# Designing a minibinder against an IS200/IS605 family transposase

How does a small protein grip a surface that mixes exposed backbone, oily side chains and positive charge? This site on an IS200/IS605 family transposase from Pseudomonadota presents all three, and each calls for different chemistry.

Target: MLVFITKYRKPILGDLHHASFGQCAAEVCRDFGAELKECDGEADHVHMLIEYGPTVQLSVLVNSLKAVTSRRLRNEFLDLRGAYSKPVLWSRSYFVGSCGGAPLEVIKQYIQNQRG

Starting binder, 71 residues: QNYPVNVAVYLAGEVSMEEMLRISDIIEEVIDANGGDVTPDQRERIERQIRRRLAREGIDATITIRFEDPQ

Predicted structure:
């Protein structure tokens, strides 16, 4: 489970934005050898269920998801472009959750590997 | 783009969307109060400030915070 929140929590995401986000995010996941299983959200956040293998570096996937979706959504939708004075869409934070207990240990292992 | 630093928040248990949104607000406010940039020298201080704010607001979620460089 992965959650992105709009910069300043602006309630700007509508049904068309979520649909375009999901399509874009699925393409990015596929390029990384991962799969976007679910994607939904509200006006101020997106909630993703992503299946990914041991070769995927989550921090790199997240950076690509944020960069690509920000660029494509802002390019496609004028209201998103006008919502911010800078070319930004997402807040700095993102949230990573487990799906029933086992995935948390995988996430902890990933963090420890990054630290070396 | 404005993604030079991502802040990964790893959740150890169930955390409500309302709690996640509030945690995100606190992270943004603390970073902005410290100049809007998170250098390696500032990370420990910023995390301590974030955790102090969470405790003051009664957010008792078990989380791991990681500051990530771009790319």

Every structure here is computed, and every binding outcome is inferred from those models, not measured.

Residues belong to the binder unless marked as the target's. Initially, the binder's first strand pairs with target R92, Y94 and V96, while its first helix lies against target V3, I5 and F95. Each design modifies the best so far, called the working design, and is compared with it.

## Q1H/V7D/V9K/Q71S

V7 and V9 pair with the target's backbone and rest against target R92, S93 and F95. The terminal Q1 and Q71 make little or no contact. Do these changes help, hurt or leave binding alone?

Prediction: They hurt greatly.

The model cannot place this binder reliably. Charges on the pairing strand are plausible culprits, since burying them costs hydration.

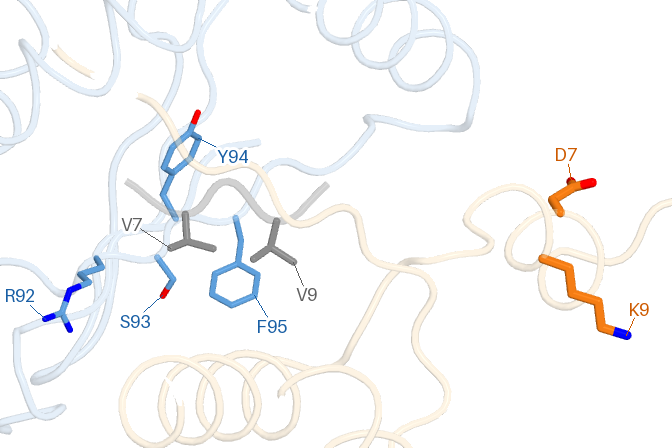
V7D/V9K laid onto the earlier pose near target R92–F95, with old side chains gray, new ones orange and target residues blue. Only one of the repeated predictions is pictured each time, with dashes for its possible hydrogen bonds; the description keeps to bonds found in a majority of the models.

## M20K/L21H/D25E/T64V

In the helix, M20 touches target V3 and F95, L21 touches target I5 and R9, and D25 salt-bridges that arginine. Second-strand T64 has no steady partner. Which way does binding move?

Prediction: Upward; this becomes the working design.

H21 adds a hydrogen bond to target D44, V64 reaches target I107 and I111, and K20 keeps methionine's partners. The gains apparently outweigh the lost salt bridge.

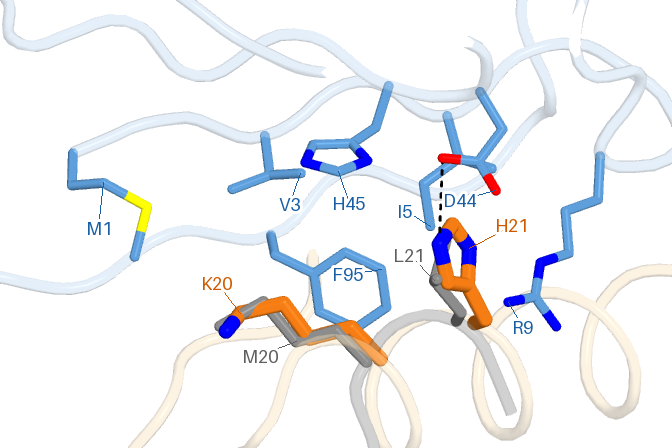
L21H/M20K near target V3, I5, R9, D44 and F95.

## D69P/P70V

D69 ends the second strand and P70 follows it, neither steadily touching the target. Does changing them weaken binding?

Prediction: No, it strengthens it, and both changes carry forward.

P69 has no steady partner and V70 only grazes target N63, so the contacts do not explain the gain.

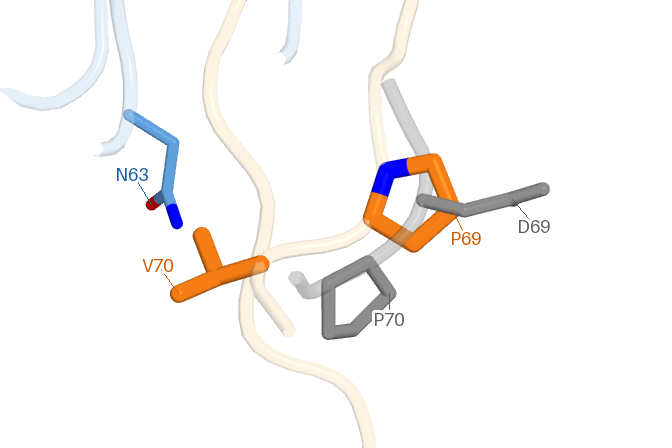
P70V/D69P with target N63.

## Y10R/H21S/E28M/G36M

First-strand Y10 lies against target L58, V96, I107 and I111, and H21 bonds to target D44. Helical E28 salt-bridges target K7 and R92, and the loop backbone at G36 bonds to that arginine. What is the verdict?

Prediction: Strongly unfavorable, with much weaker binding.

No trustworthy pose emerges. Putting charge into an oily patch while removing it beside basic residues probably suits neither region.

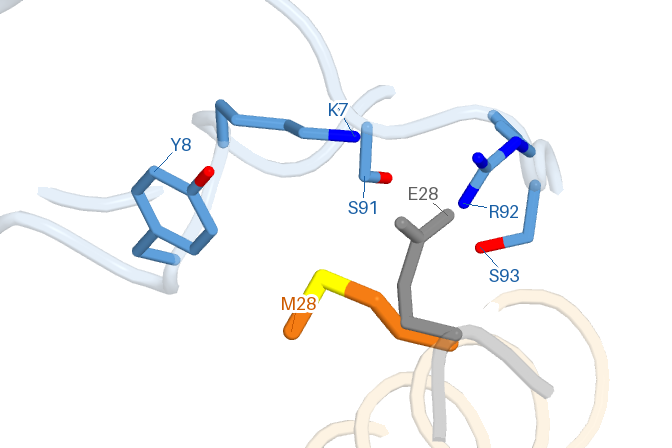
E28M superimposed on the earlier pose near target K7 and R92.

## L11D/D32E

First-strand L11 touches target F95 and pairs with target V96; helical D32 salt-bridges target R92. Is this pair helpful, harmful or neutral?

Prediction: Harmful.

D11 keeps the backbone pairing but loses the packing, while E32 loses the salt bridge. Either loss could be responsible.

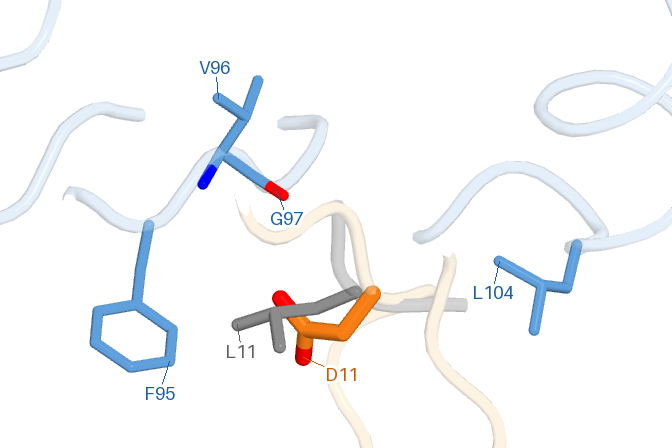
L11D near target F95 and V96.

## Y10F/H21L

Y10 occupies the oily patch around target V96, and H21 hydrogen-bonds to target D44. In which direction does binding shift, if any?

Prediction: No real shift; the working design stays.

F10 adds target Y110. L21 loses the hydrogen bond, while E25 forms a salt bridge with target R9. Gains and losses may cancel.

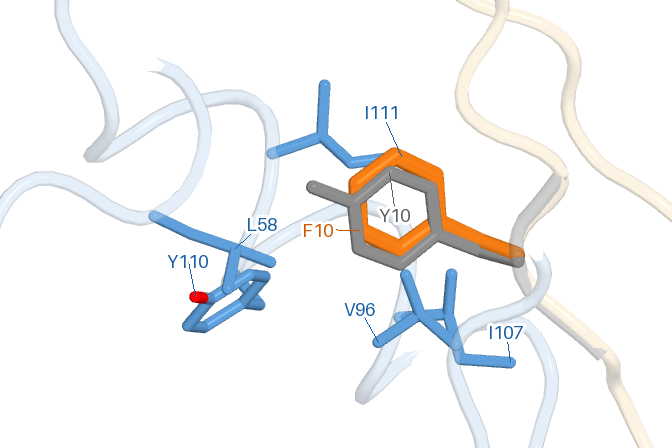
Y10F among target L58, V96, I107, Y110 and I111.

## A12W/K20Y/S24T/I31Y

Loop residue A12 grazes target G101, A102 and I107. Along the helix, K20 touches target V3 and F95, S24 bonds to target S93, and I31 meets target R92. Does enlarging all four weaken binding?

Prediction: Yes, severely.

W12 reaches target L104 and the others keep most of their partners, but M17 leaves target V3 and I5. The added bulk may unsettle the helix.

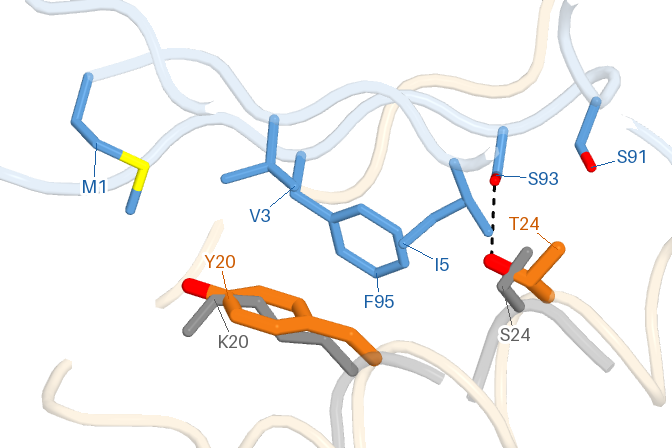
S24T/K20Y near target V3, I5, S93 and F95.

## Q1N/A8L/V9Y/E18G

Q1 has no steady contact. Strand residues A8 and V9 touch target Y94 and F95 respectively, and helical E18 salt-bridges target R9. How should we judge this design?

Prediction: Very unfavorably; binding is far weaker.

L8 and Y9 touch more of the target, yet L11 loses its backbone bond to target V96. Larger side chains may pry the strands apart, and glycine may destabilize the helix.

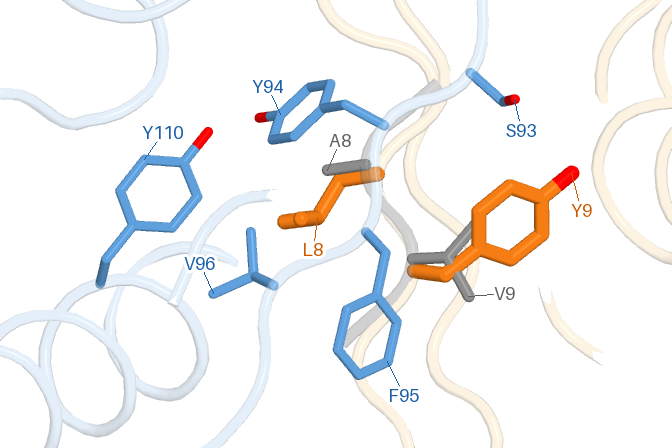
V9Y/A8L near target S93–V96 and Y110.

## M17V/E28D

Helical M17 spans target V3, I5 and H45, while E28 bridges target K7 and R92. Does shortening both help, hurt or do nothing?

Prediction: It hurts.

V17 retains only target H45, and D28 only the salt bridge to target R92. Reach seems to matter at one or both positions.

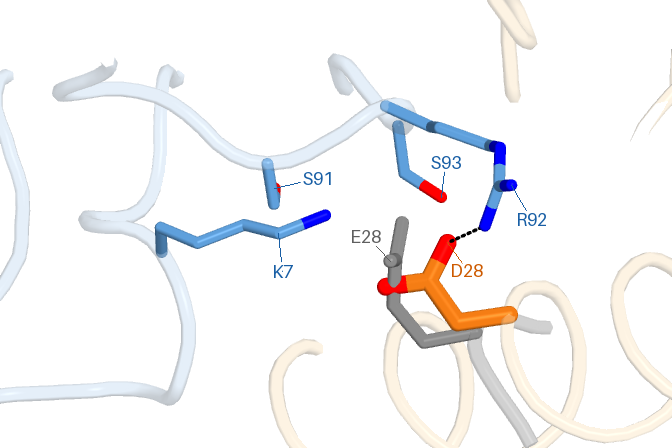
E28D near target K7 and R92.

## Y10F/A12L/T39P/R66I

Y10 sits in the oily patch, and A12 skims its edge. Loop residue T39 has no steady partner, while second-strand R66 touches target I111. Does binding rise, fall or hold?

Prediction: It rises, giving a new working design.

L12 nestles against target P103, L104 and I107. F10 meets target V96, V106, I107 and Y110; I66 and E68 also engage that tyrosine, and P39 remains unengaged. Better coverage of this target helix is the likely reason, though no change is tested alone.

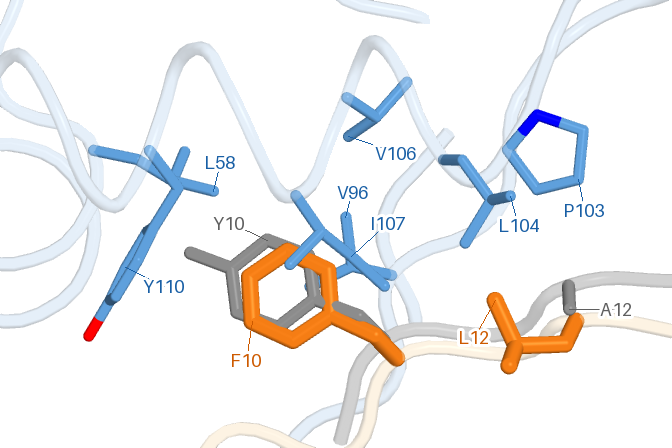
Y10F/A12L near target P103, L104, V106, I107 and Y110.

## V7L/L12G/D32L/E68Q

V7 pairs with the target strand, L12 covers the target helix, and D32 salt-bridges target R92. Second-strand E68 hydrogen-bonds to target Y94 and Y110. Do these changes weaken binding?

Prediction: Yes, they do.

L7 preserves valine's contacts, but G12 and L32 disengage and Q68 loses target Y110. Those losses probably share the blame.

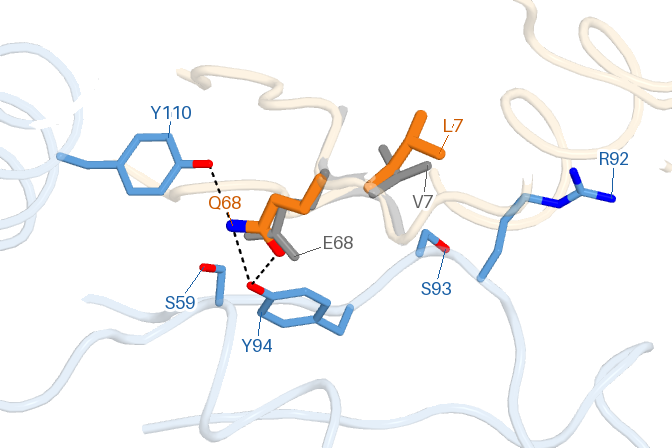
E68Q/V7L near target S59, R92, Y94 and Y110.

## L11P/E28R

L11 rests on target F95 and V96, pairing with the latter's backbone; E28 bridges target K7 and R92. What is the binding verdict?

Prediction: Unfavorable, with weaker binding.

P11 merely brushes the target, and R28 lies against target Y8 without the salt bridges. Proline's missing backbone NH and the reversed charge are both plausible causes.

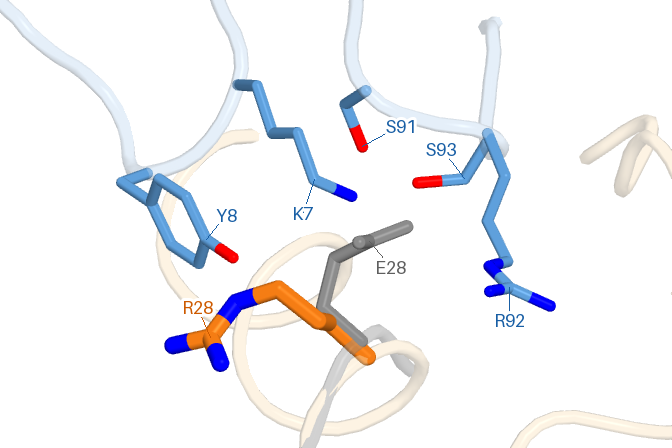
E28R near target K7, Y8 and R92.

## A8S/F10V

A8 touches target Y94, and F10 spans target V96, V106, I107 and Y110. Would you rate this pair helpful, harmful or neutral?

Prediction: Harmful.

S8 gains hydrogen bonds to target Y94 and Y110, but V10 keeps only the latter residue, and L12 leaves target P103 and L104. The polar gains apparently cannot repay the lost packing.

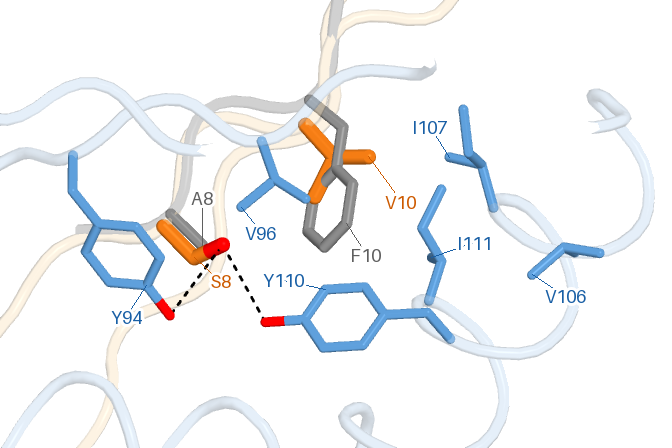
F10V/A8S near target Y94, V96, I107 and Y110.

## N6H/L11G/I23L/V70A

First-strand N6 hydrogen-bonds to target K66. L11 and helical I23 both touch target F95, while V70 grazes target N63. Where does binding go?

Prediction: Downward.

H6 bonds to target N63 instead, and L23 and A70 keep the old contacts. G11 retains only backbone pairing, so the missing leucine side chain is a reasonable suspect.

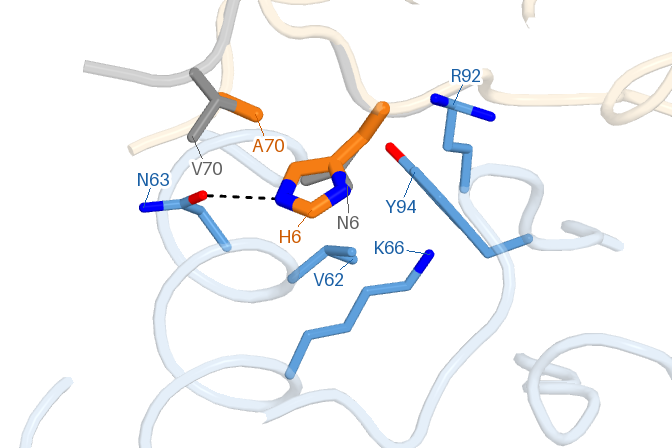
N6H/V70A near target N63, K66 and Y94.

## F10M/K20I

F10 lies between the target's strand and helix; K20 lies along target V3 and F95. Does replacing them weaken binding?

Prediction: Yes, it does.

M10 misses target V106, I20 misses target V3, and M17 loses target V3 and I5. Shape seems to count as well as oiliness.

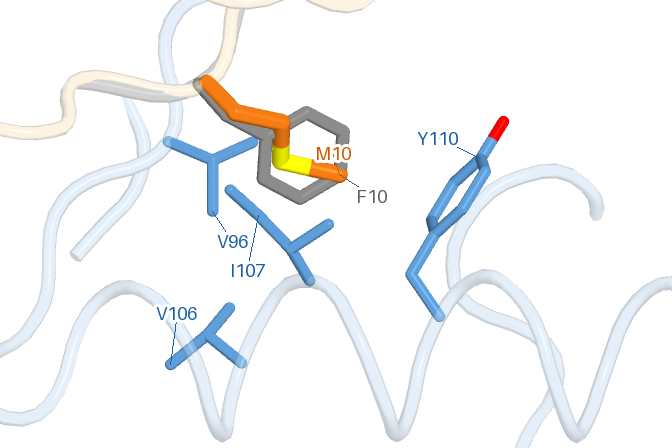
F10M among target V96, V106, I107 and Y110.

## V9L/L12N

V9 pairs with the target strand and touches target F95; L12 covers target P103, L104 and I107. What is your verdict?

Prediction: Unfavorable; binding weakens.

L9 keeps valine's contacts, but N12 holds only target P103, and S24 loses its bond to target S93. A polar amide probably suits the oily helix poorly.

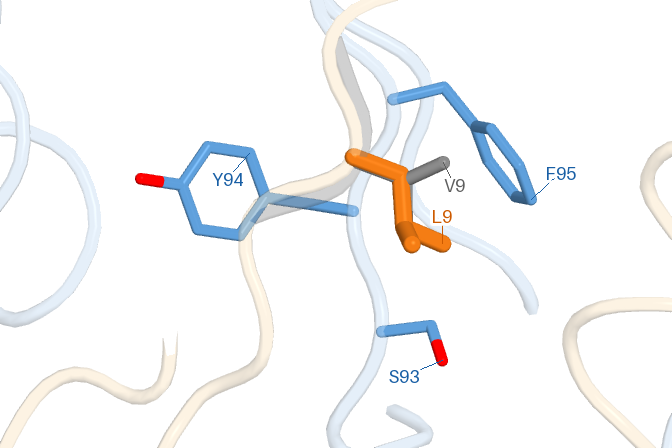
V9L near target S93, Y94 and F95.

## What this target wants

The best design overall carries M20K/L21H/D25E/T64V, D69P/P70V and Y10F/A12L/T39P/R66I. It is predicted to bind far better than the start, with a confidently modelled interface.

Final binder: QNYPVNVAVFLLGEVSMEEKHRISEIIEEVIDANGGDVPPDQRERIERQIRRRLAREGIDATIVIIFEPVQ

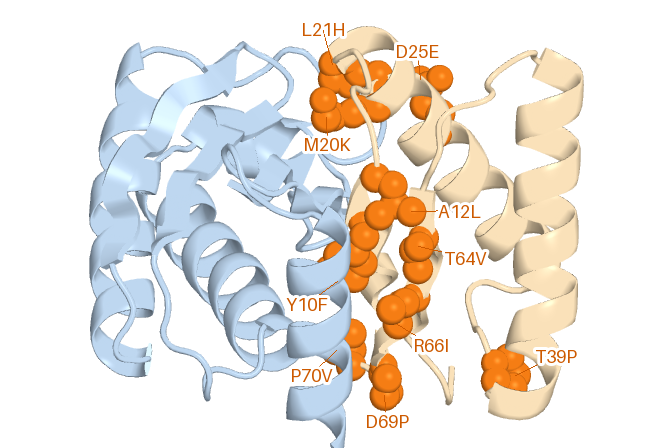
The whole final complex, with the target pale blue, the binder pale orange and side chains that differ from the start as orange spheres.

Because changes come in groups, preferences at single positions are inferences. The predictions favor a strand paired to the target through V7, V9 and L11, with compact nonpolar side chains at 7 to 9 and leucine at 11. Against the target helix around I107 and Y110, they favor an aromatic ring at 10, leucine at 12 and aliphatic residues at 64 and 66, with E68 supplying hydrogen bonds.

On the binder's helix, they favor long, unbranched M17 and K20 near target V3, a small hydrogen-bonding S24, and acids of particular lengths: E28 for target K7 and R92, and D32 for target R92. Position 21 appears to accept histidine or leucine.

They disfavor charge or proline in the pairing strand, bulky additions at 8, 9 or along the helix face, loss of nonpolar packing at 10 to 12, and shortening, neutralizing or reversing the acid at 28.